Interviewer: The target is the head-tail adaptor protein from Caldilinea sp.: MASSVVGKNQAATAFNKVWRMLGKPTLSIVVPISEWVLPTGVNYSRHYDQFVDENGVAVNVDWASQPSLSSPFLTRQAPRSVRLQLPGQSTVNEMTVVLPWSSIAQERIAAAWGVNINGQIYRVRSWECQPAGVDDPASIAVQLAEENR

The starting nanobody, numbered sequentially along the chain, is: QVQLQESGGGLVQAGGSLRLSCAASGRTFSSYAIGWFRQAPGKEREFVATVGPFSGTTVYADFVKGRFTLSRDNAKNMVYLQMNSLKPEDTAVYYCGASRAPINNFSEDNVDYWGQGTQVTVSS

The two are predicted to dock like this:
Amino acid sequence: MASSVVGKNQAATAFNKVWRMLGKPTLSIVVPISEWVLPTGVNYSRHYDQFVDENGVAVNVDWASQPSLSSPFLTRQAPRSVRLQLPGQSTVNEMTVVLPWSSIAQERIAAAWGVNINGQIYRVRSWECQPAGVDDPASIAVQLAEENR
Amino acid sequence: QVQLQESGGGLVQAGGSLRLSCAASGRTFSSYAIGWFRQAPGKEREFVATVGPFSGTTVYADFVKGRFTLSRDNAKNMVYLQMNSLKPEDTAVYYCGASRAPINNFSEDNVDYWGQGTQVTVSS
């Protein structure tokens, strides 16, 4: 117990030091769909989990028009651009980021629609508290995959 | 996997106030919008108000027009409907519901979980 508290405090201090050195980078956590306000004439199809117009035709709703919440972050693994592209397949950037832990931050990541970093939207593939299995973790590691068109 | 329980209903004179509560339990309360519907005898269930999980965004039906205020306390897993200036027309069973649908698309058909309801009776 005492050594885990010391380790958490050291991890938080190390995070803040690097974070300040890198110019205090932030990301935006895009709120879950339950916070979204749809444009007139657009409905949510629960059955197909998609947005549809008045004729039932699928439409896109711009995530950028929806609310978001700011968080500090550091990149643990730089985006791996698609250096090994396969013919005929869409390619995506994947990256891992680390956020400071709080119970609120954990809830936000668990419910997020996506994460915006410098105008690029990512979907949350997975997340893990670090260390795992404790009540008061130091950080949240989040695995992101770029969402293109 | 969300359970909802309403409370706070009762009998009140016209012009009076009541505060309804919706207690939520279950795994992922924070990803749901929580809203209230009401149903008078012989009528269809109608939307009253809803509040989103993150920013506290609220949407109200036109008939409430500033008389009702919806609030959410995620730490307590509670949603509160403060009803002021009550009218006999407000007499109904009030239900809370949880949905992942967009806040302005919160309808009876896309509610995932319902509470059992609480009776509100407004006498003249």
């Amino acid at each position: 117990m005492a050594s885990s508290v010391v380790g958490k405090n050291q991890a938080a201090t190390a995070f803040n030091k690097v974070w300040r050195m890198l110019g205090k980078p932030t990301l935006s956590i895009v709120v879950p769909i339950s916070e979204w306000v749809l444009p007139t004439g657009v409905n949510y199809s629960r059955h197909y989990d998609q947005f549809v117009d008045e004729n039932g035709v699928a439409v896109n709703v711009d995530w950028a028009s929806q609310p978001s919440l700011s968080s500090p972050f550091l990149t643990r693994q730089a985006p791996r651009s698609v250096r090994l592209q396969l013919p005929g397949q869409s390619t995506v950037n994947e990256m891992t980021v680390v956020l400071p832990w709080s119970s609120i931050a954990q809830e936000r990541i668990a419910a997020a629609w996506g994460v915006n970093i410098n105008g690029q939207i990512y979907r949350v593939r997975s997340w893990e508290c670090q260390p795992a299995g404790v009540d008061d973790p130091a950080s949240i590691a989040v695995q992101l995959a770029e969402e293109n068109r | 996997q969300v359970q909802l329980q309403e409370s706070g209903g009762g009998l009140v004179q016209a012009g009076g106030s009541l505060r309804l509560s919706c207690a939520a339990s279950g795994r992922t309360f924070s990803s749901y919008a929580i809203g209230w519907f009401r149903q008078a005898p012989g009528k269809e269930r109608e939307f009253v108000a809803t509040v989103g999980p993150f920013s506290g965004t609220t949407v109200y039906a036109d008939f409430v027009k500033g008389r009702f205020t919806l609030s959410r306390d995620n730490a307590k897993n509670m949603v509160y409907l403060q009803m002021n200036s009550l009218k006999p027309e407000d007499t109904a069973v009030y239900y809370c519901g949880a949905s992942r649908a967009p806040i302005n698309n919160f309808s009876e058909d896309n509610v995932d979980y319902w509470g059992q309801g609480t009776q509100v009776t407004v006498s003249s």

Designer: All structures and binding outcomes here are computed from predicted interfaces rather than measured.

Interviewer: Up, down or flat: how does the binder's F54Y+I103E variant affect predicted binding?

Designer: Down, sharply. In CDR2, F54 lies against the target's V31, P32, E35, L69, R108 and A111. In CDR3, I103 touches target V37 and pairs its backbone with W36. The variant adds a hydroxyl and a negative charge but has no reliable pose, so neither edit can be singled out. The starting design stays.

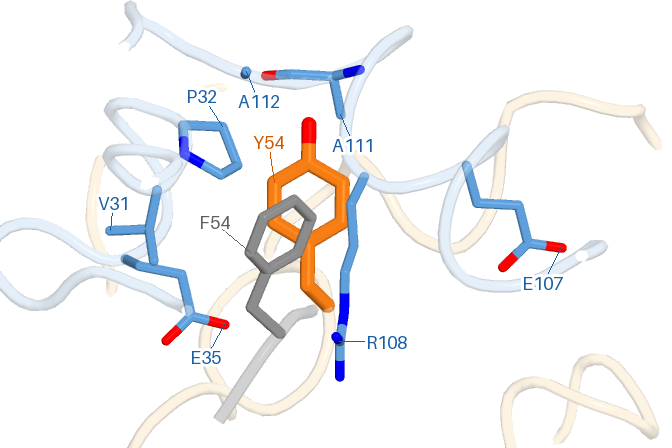
F54Y overlaid on the earlier pose near target V31, P32, E35 and R108, with the old side chain gray, the new one orange and target residues blue. Here and below, any dashes link polar atoms that lie close in one sampled model; the discussion ignores those that don't recur across predictions.

Interviewer: What happens if we go with R100M+N104G in CDR3?

Designer: Predicted binding gets much weaker. R100 only grazes target I33 and S34, whereas N104 rests on V37 and L38 and hydrogen-bonds to the L38 backbone. Glycine removes that side chain and could loosen the loop, but with paired edits and no credible pose, the cause is open.

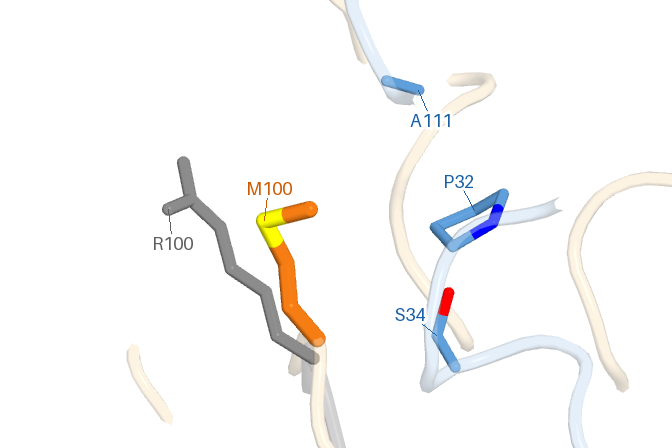
R100M near target P32, S34 and A111.

Interviewer: Does N104F alone make the binder less effective?

Designer: Yes, far less in the prediction, and no convincing pose emerges. Phenylalanine might seem suited to the target's hydrophobic V37 and L38, but its side chain cannot hydrogen-bond to the backbone. I infer that asparagine's size and polar tip matter here.

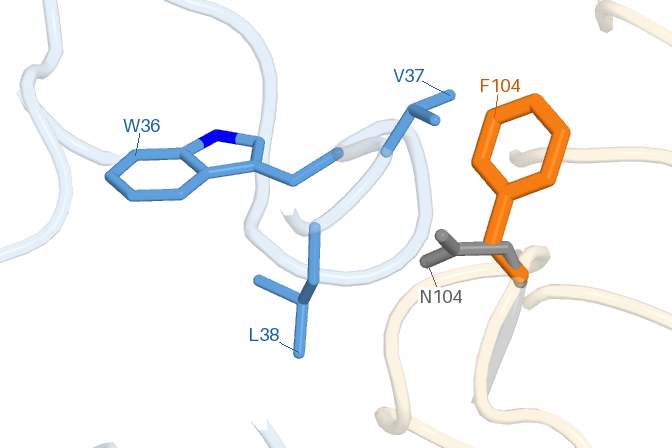
N104F overlaid on the earlier pose beside target W36, V37 and L38.

Interviewer: Suppose I'm considering ordering I103Y. Is it predicted to bind better or worse?

Designer: About the same. The backbone pairing moves from target W36 to S34, and the side chain lies on E35 instead of V37. Binder S30, F54 and N74 reach target E107, while contacts with L69 and W36 slip away. The changes seem to cancel, and I103 stays.

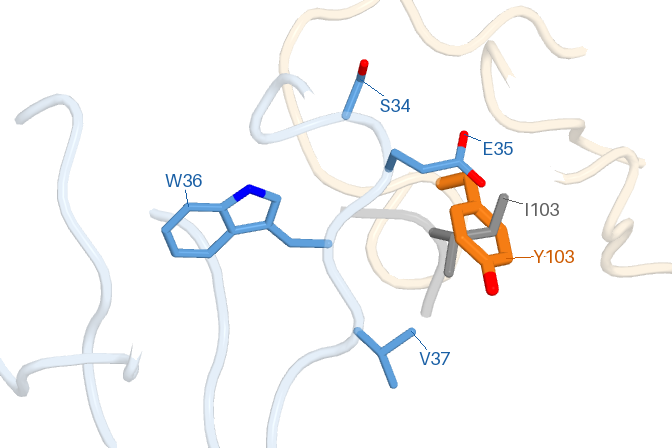
I103Y with target S34, E35, W36 and V37.

Interviewer: Does I103R gain or lose affinity?

Designer: Neither; predicted affinity is conserved. Arginine keeps the backbone bond to target W36 and trades the V37 contact for a salt bridge with E35. Burying charges costs favorable contact with water, which may offset the attraction. The edit isn't kept.

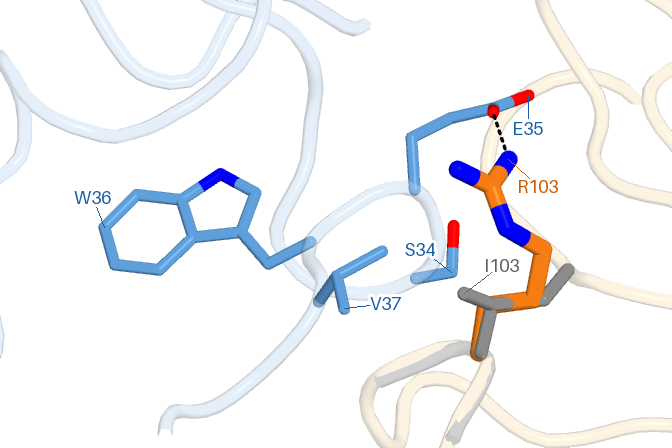
I103R with target S34, E35, W36 and V37.

Interviewer: Up, down or flat for N105Q in CDR3?

Designer: Up, by the prediction, making it the best design so far. N105 touches target L38 and Y44 and hydrogen-bonds to N43 and the Y44 backbone. Glutamine, a carbon longer, keeps L38 and bonds to the V42 backbone instead. Some packing is lost elsewhere, but binder P53 reaches target P32, and the G56 and T57 backbones bond to E35. The longer reach may let CDR2 settle better.

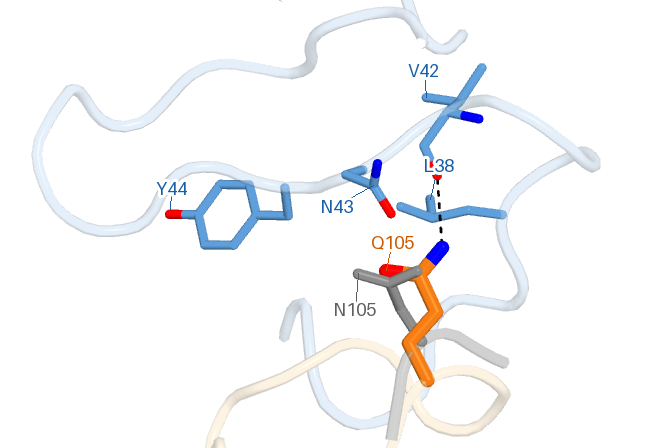
N105Q among target L38, V42, N43 and Y44.

Interviewer: What happens with Q105V from there?

Designer: Predicted binding weakens. Valine still touches target L38 but cannot make the V42 hydrogen bond, and the CDR2 gains disappear, although some other packing returns. This suggests that the position needs a polar group with reach. Q105 stays.

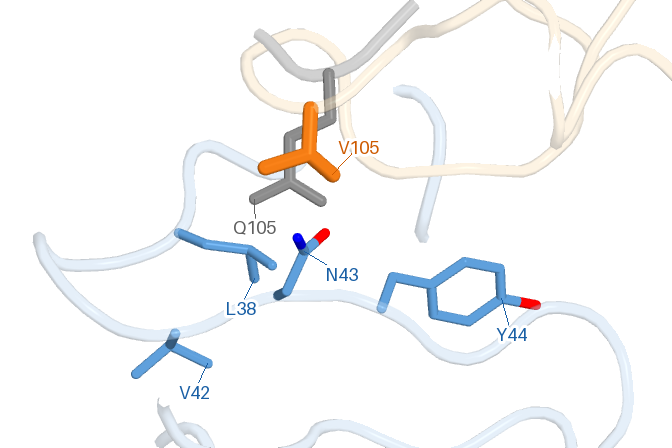
Q105V among target L38, V42, N43 and Y44.

Interviewer: Does G52P+R100M make the binder less effective?

Designer: No, it's predicted to be more effective, and both edits carry forward. In CDR2, G52 hardly meets the target, while proline rests on E35 and may stiffen the loop. In this background R100 sits near the target's R46, a repulsion that neutral methionine removes. Binder F54 exchanges target V31 and L69 for E35 and E107, and framework N74 bonds to E107. Neither edit gets sole credit, though R100M evidently can be tolerated.

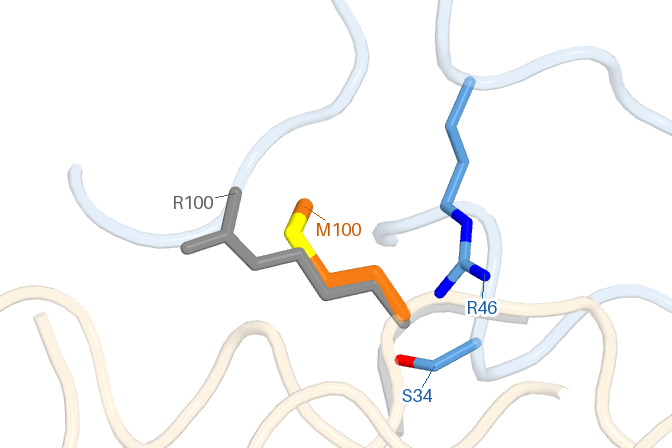
R100M near target S34 and R46.

Interviewer: Would Y32D+P53F bind better or worse than the best design so far?

Designer: Far worse in the prediction, with no dependable pose. Y32 in CDR1 only brushes target S34, while P53 in CDR2 sits against S34 and E35 on a short helix. Phenylalanine could crowd that helix, or aspartate could disturb CDR1, but the pair can't separate these possibilities.

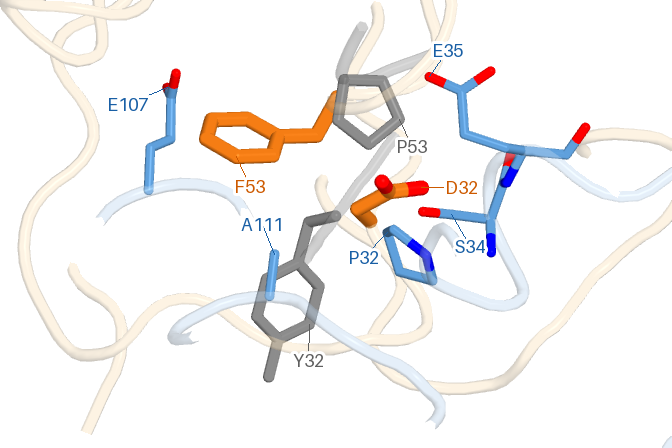
Y32D+P53F overlaid on the earlier pose near target P32, S34, E35 and A111.

Interviewer: Does F54W gain or lose affinity?

Designer: It loses a great deal of predicted affinity. Tryptophan keeps the backbone bond to target E35 and the packing on P32, E35, R108 and A111, swapping E107 for V31 and L69. Those contacts don't explain the drop. The site may simply fit phenylalanine's shape better.

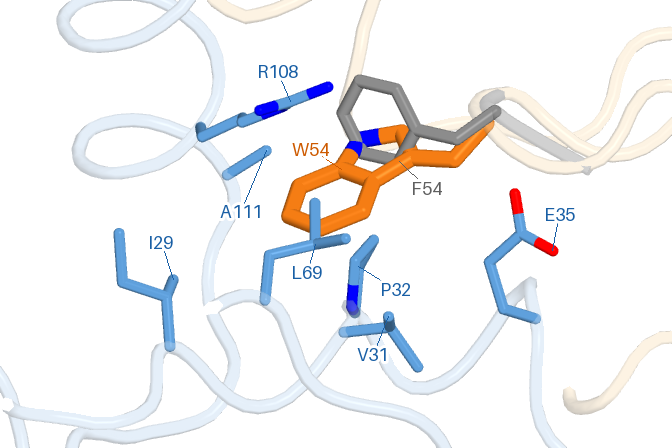
F54W amid target V31, P32, E35, L69, R108 and A111.

Interviewer: Up, down or flat for F54M+P102H?

Designer: Steeply down, and the prediction settles on no clear pose. Methionine replaces the flat ring at 54 with a flexible chain. In CDR3, polar histidine replaces a proline nestled against target I33, L38 and Y44. Either could spoil a hydrophobic fit.

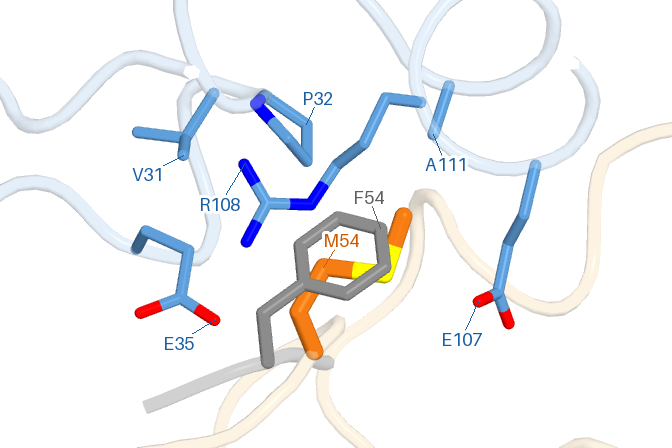
F54M overlaid on the earlier pose near target P32, E35, R108 and A111.

Interviewer: What happens with S55N in CDR2?

Designer: Little; predicted binding is roughly unchanged. Serine bonds to target E35 through both backbone and side chain. Asparagine keeps the backbone bond and touches P67 instead, so the hydroxyl looks dispensable. S55 remains.

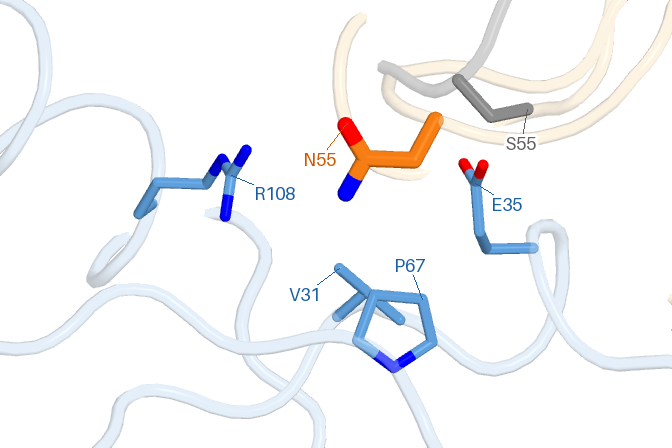
S55N near target V31, E35, P67 and R108.

Interviewer: Does D112N in CDR3 make the binder less effective?

Designer: No, it's predicted to be about equally effective. Aspartate forms a salt bridge with target R46, which neutral asparagine scarcely reaches. That bridge apparently contributes little, perhaps because water competes for it. D112 stays.

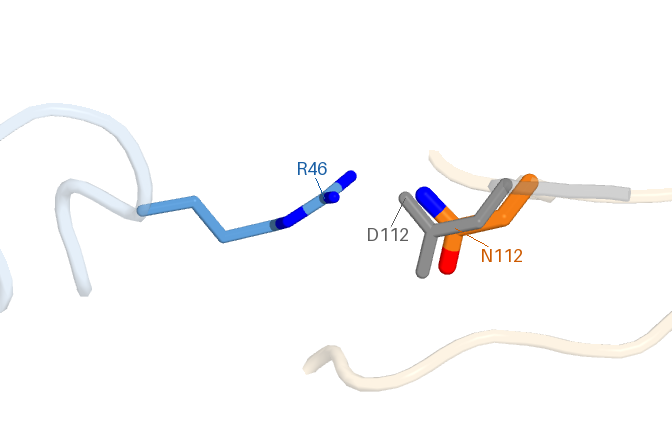
D112N beside target R46.

Interviewer: If I ordered S31I+P52R, should I expect better or worse binding?

Designer: Worse, as modelled. In CDR1, isoleucine keeps serine's backbone bond to target S34 and its A111 contact, and adds P32. Arginine lies on E35 as proline does, without forming a salt bridge. Elsewhere, binder S30 loses target E107, and Q105 loses a hydrogen bond it makes to N43 in the best design so far. The added bulk may shift the binder, though I can't say which edit matters.

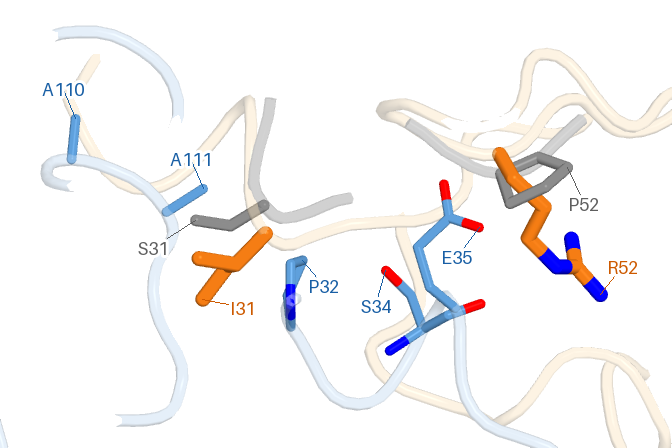
S31I+P52R near target P32, S34, E35 and A111.

Interviewer: Does N104S gain or lose affinity?

Designer: It loses heavily in the prediction, leaving no trustworthy pose. Serine is polar, but probably too short to both touch target V37 and bond to the L38 backbone. Alongside the phenylalanine and glycine variants, this points to a specific need for asparagine's geometry.

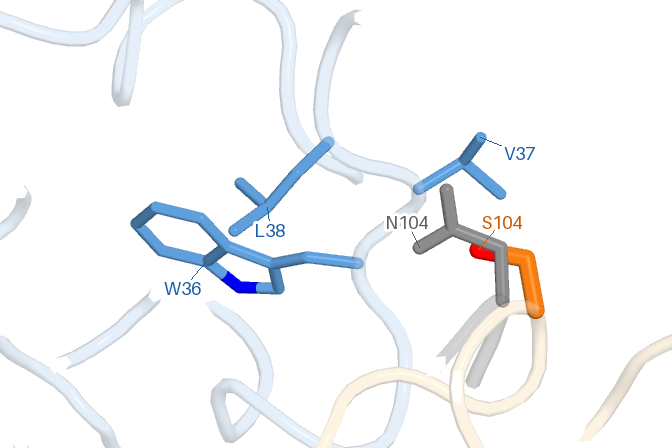
N104S overlaid on the earlier pose beside target W36, V37 and L38.

Interviewer: Up, down or flat for P102W?

Designer: Far down, as computed, with the placement uncertain. Proline fits against target I33, L38 and Y44 while constraining CDR3. Tryptophan is hydrophobic too, but much larger and without that backbone constraint. As with the histidine variant, size or loop shape may be the problem.

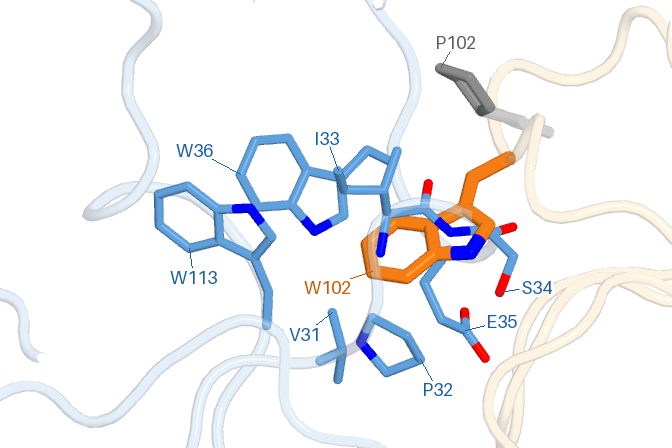
P102W overlaid on the earlier pose near target I33, S34, E35 and W36.

Interviewer: What happens with S55G+G56Y in CDR2?

Designer: Predicted binding improves, and both edits are kept. G56 has no stable contact in the best design so far. Tyrosine spreads across target V31, E35, P67 and R108, hydrogen-bonds to R108 and bonds to E35 through its backbone. G55 gives up serine's side-chain bond but keeps the backbone one, and binder T57 gains target V37. The ring plausibly fills unused surface while glycine lets the turn accommodate it, but neither edit is isolated.

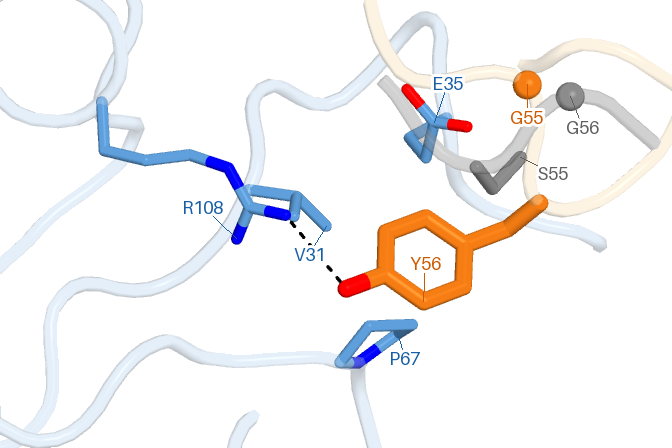
S55G+G56Y near target V31, E35, P67 and R108, with the old binder overlaid on the new pose.

Interviewer: Does F54R+Y56V make the binder less effective?

Designer: Yes, much less in the prediction. Arginine forms a salt bridge with target E35, but sits near the positive R108 and loses phenylalanine's packing on P32, E107, R108 and A111. Valine makes no lasting contact, and binder G55 and T57 lose their hold on E35 and V37. Both rings go together, so their shares of the loss are unknown.

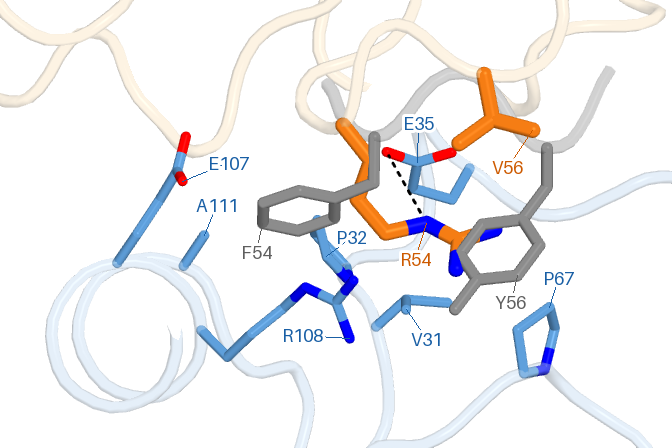
F54R+Y56V near target V31, P32, E35, P67, R108 and A111.

Interviewer: Which design comes out best overall?

Designer: The one carrying G52P+S55G+G56Y+R100M+N105Q, which has a confidently modelled interface and is predicted to bind far better than the start: QVQLQESGGGLVQAGGSLRLSCAASGRTFSSYAIGWFRQAPGKEREFVATVPPFGYTTVYADFVKGRFTLSRDNAKNMVYLQMNSLKPEDTAVYYCGASMAPINQFSEDNVDYWGQGTQVTVSS

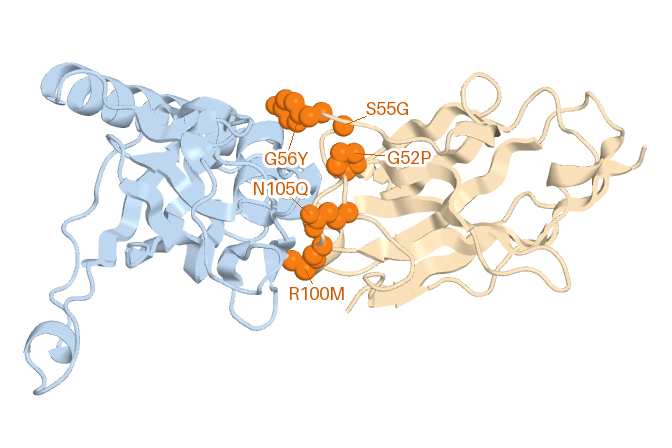
The final complex, with the target pale blue, the binder pale orange and side chains that differ from the start as orange spheres.

Interviewer: What does this target want from a binder?

Designer: The predictions favor gripping the target's short helix around S34 and E35, and the loop after it, with CDR2 and CDR3. In CDR2, they favor prolines at 52 and 53, phenylalanine at 54 against target P32, R108 and A111, and glycine at 55 paired with tyrosine at 56 reaching P67 and R108. The backbone there hydrogen-bonds to E35.

In CDR3, they favor compact proline at 102 against target I33, L38 and Y44, asparagine at 104 for the L38 backbone, and glutamine at 105 for V42 and N43. Position 103 contributes a backbone bond and tolerates quite different side chains. A neutral residue at 100 avoids repelling target R46.

The predictions argue against replacing F54, P102 or N104, and against a short, nonpolar residue at 105. They give little reason to chase salt bridges: adding one at 103 or removing one at 112 leaves predicted binding about the same.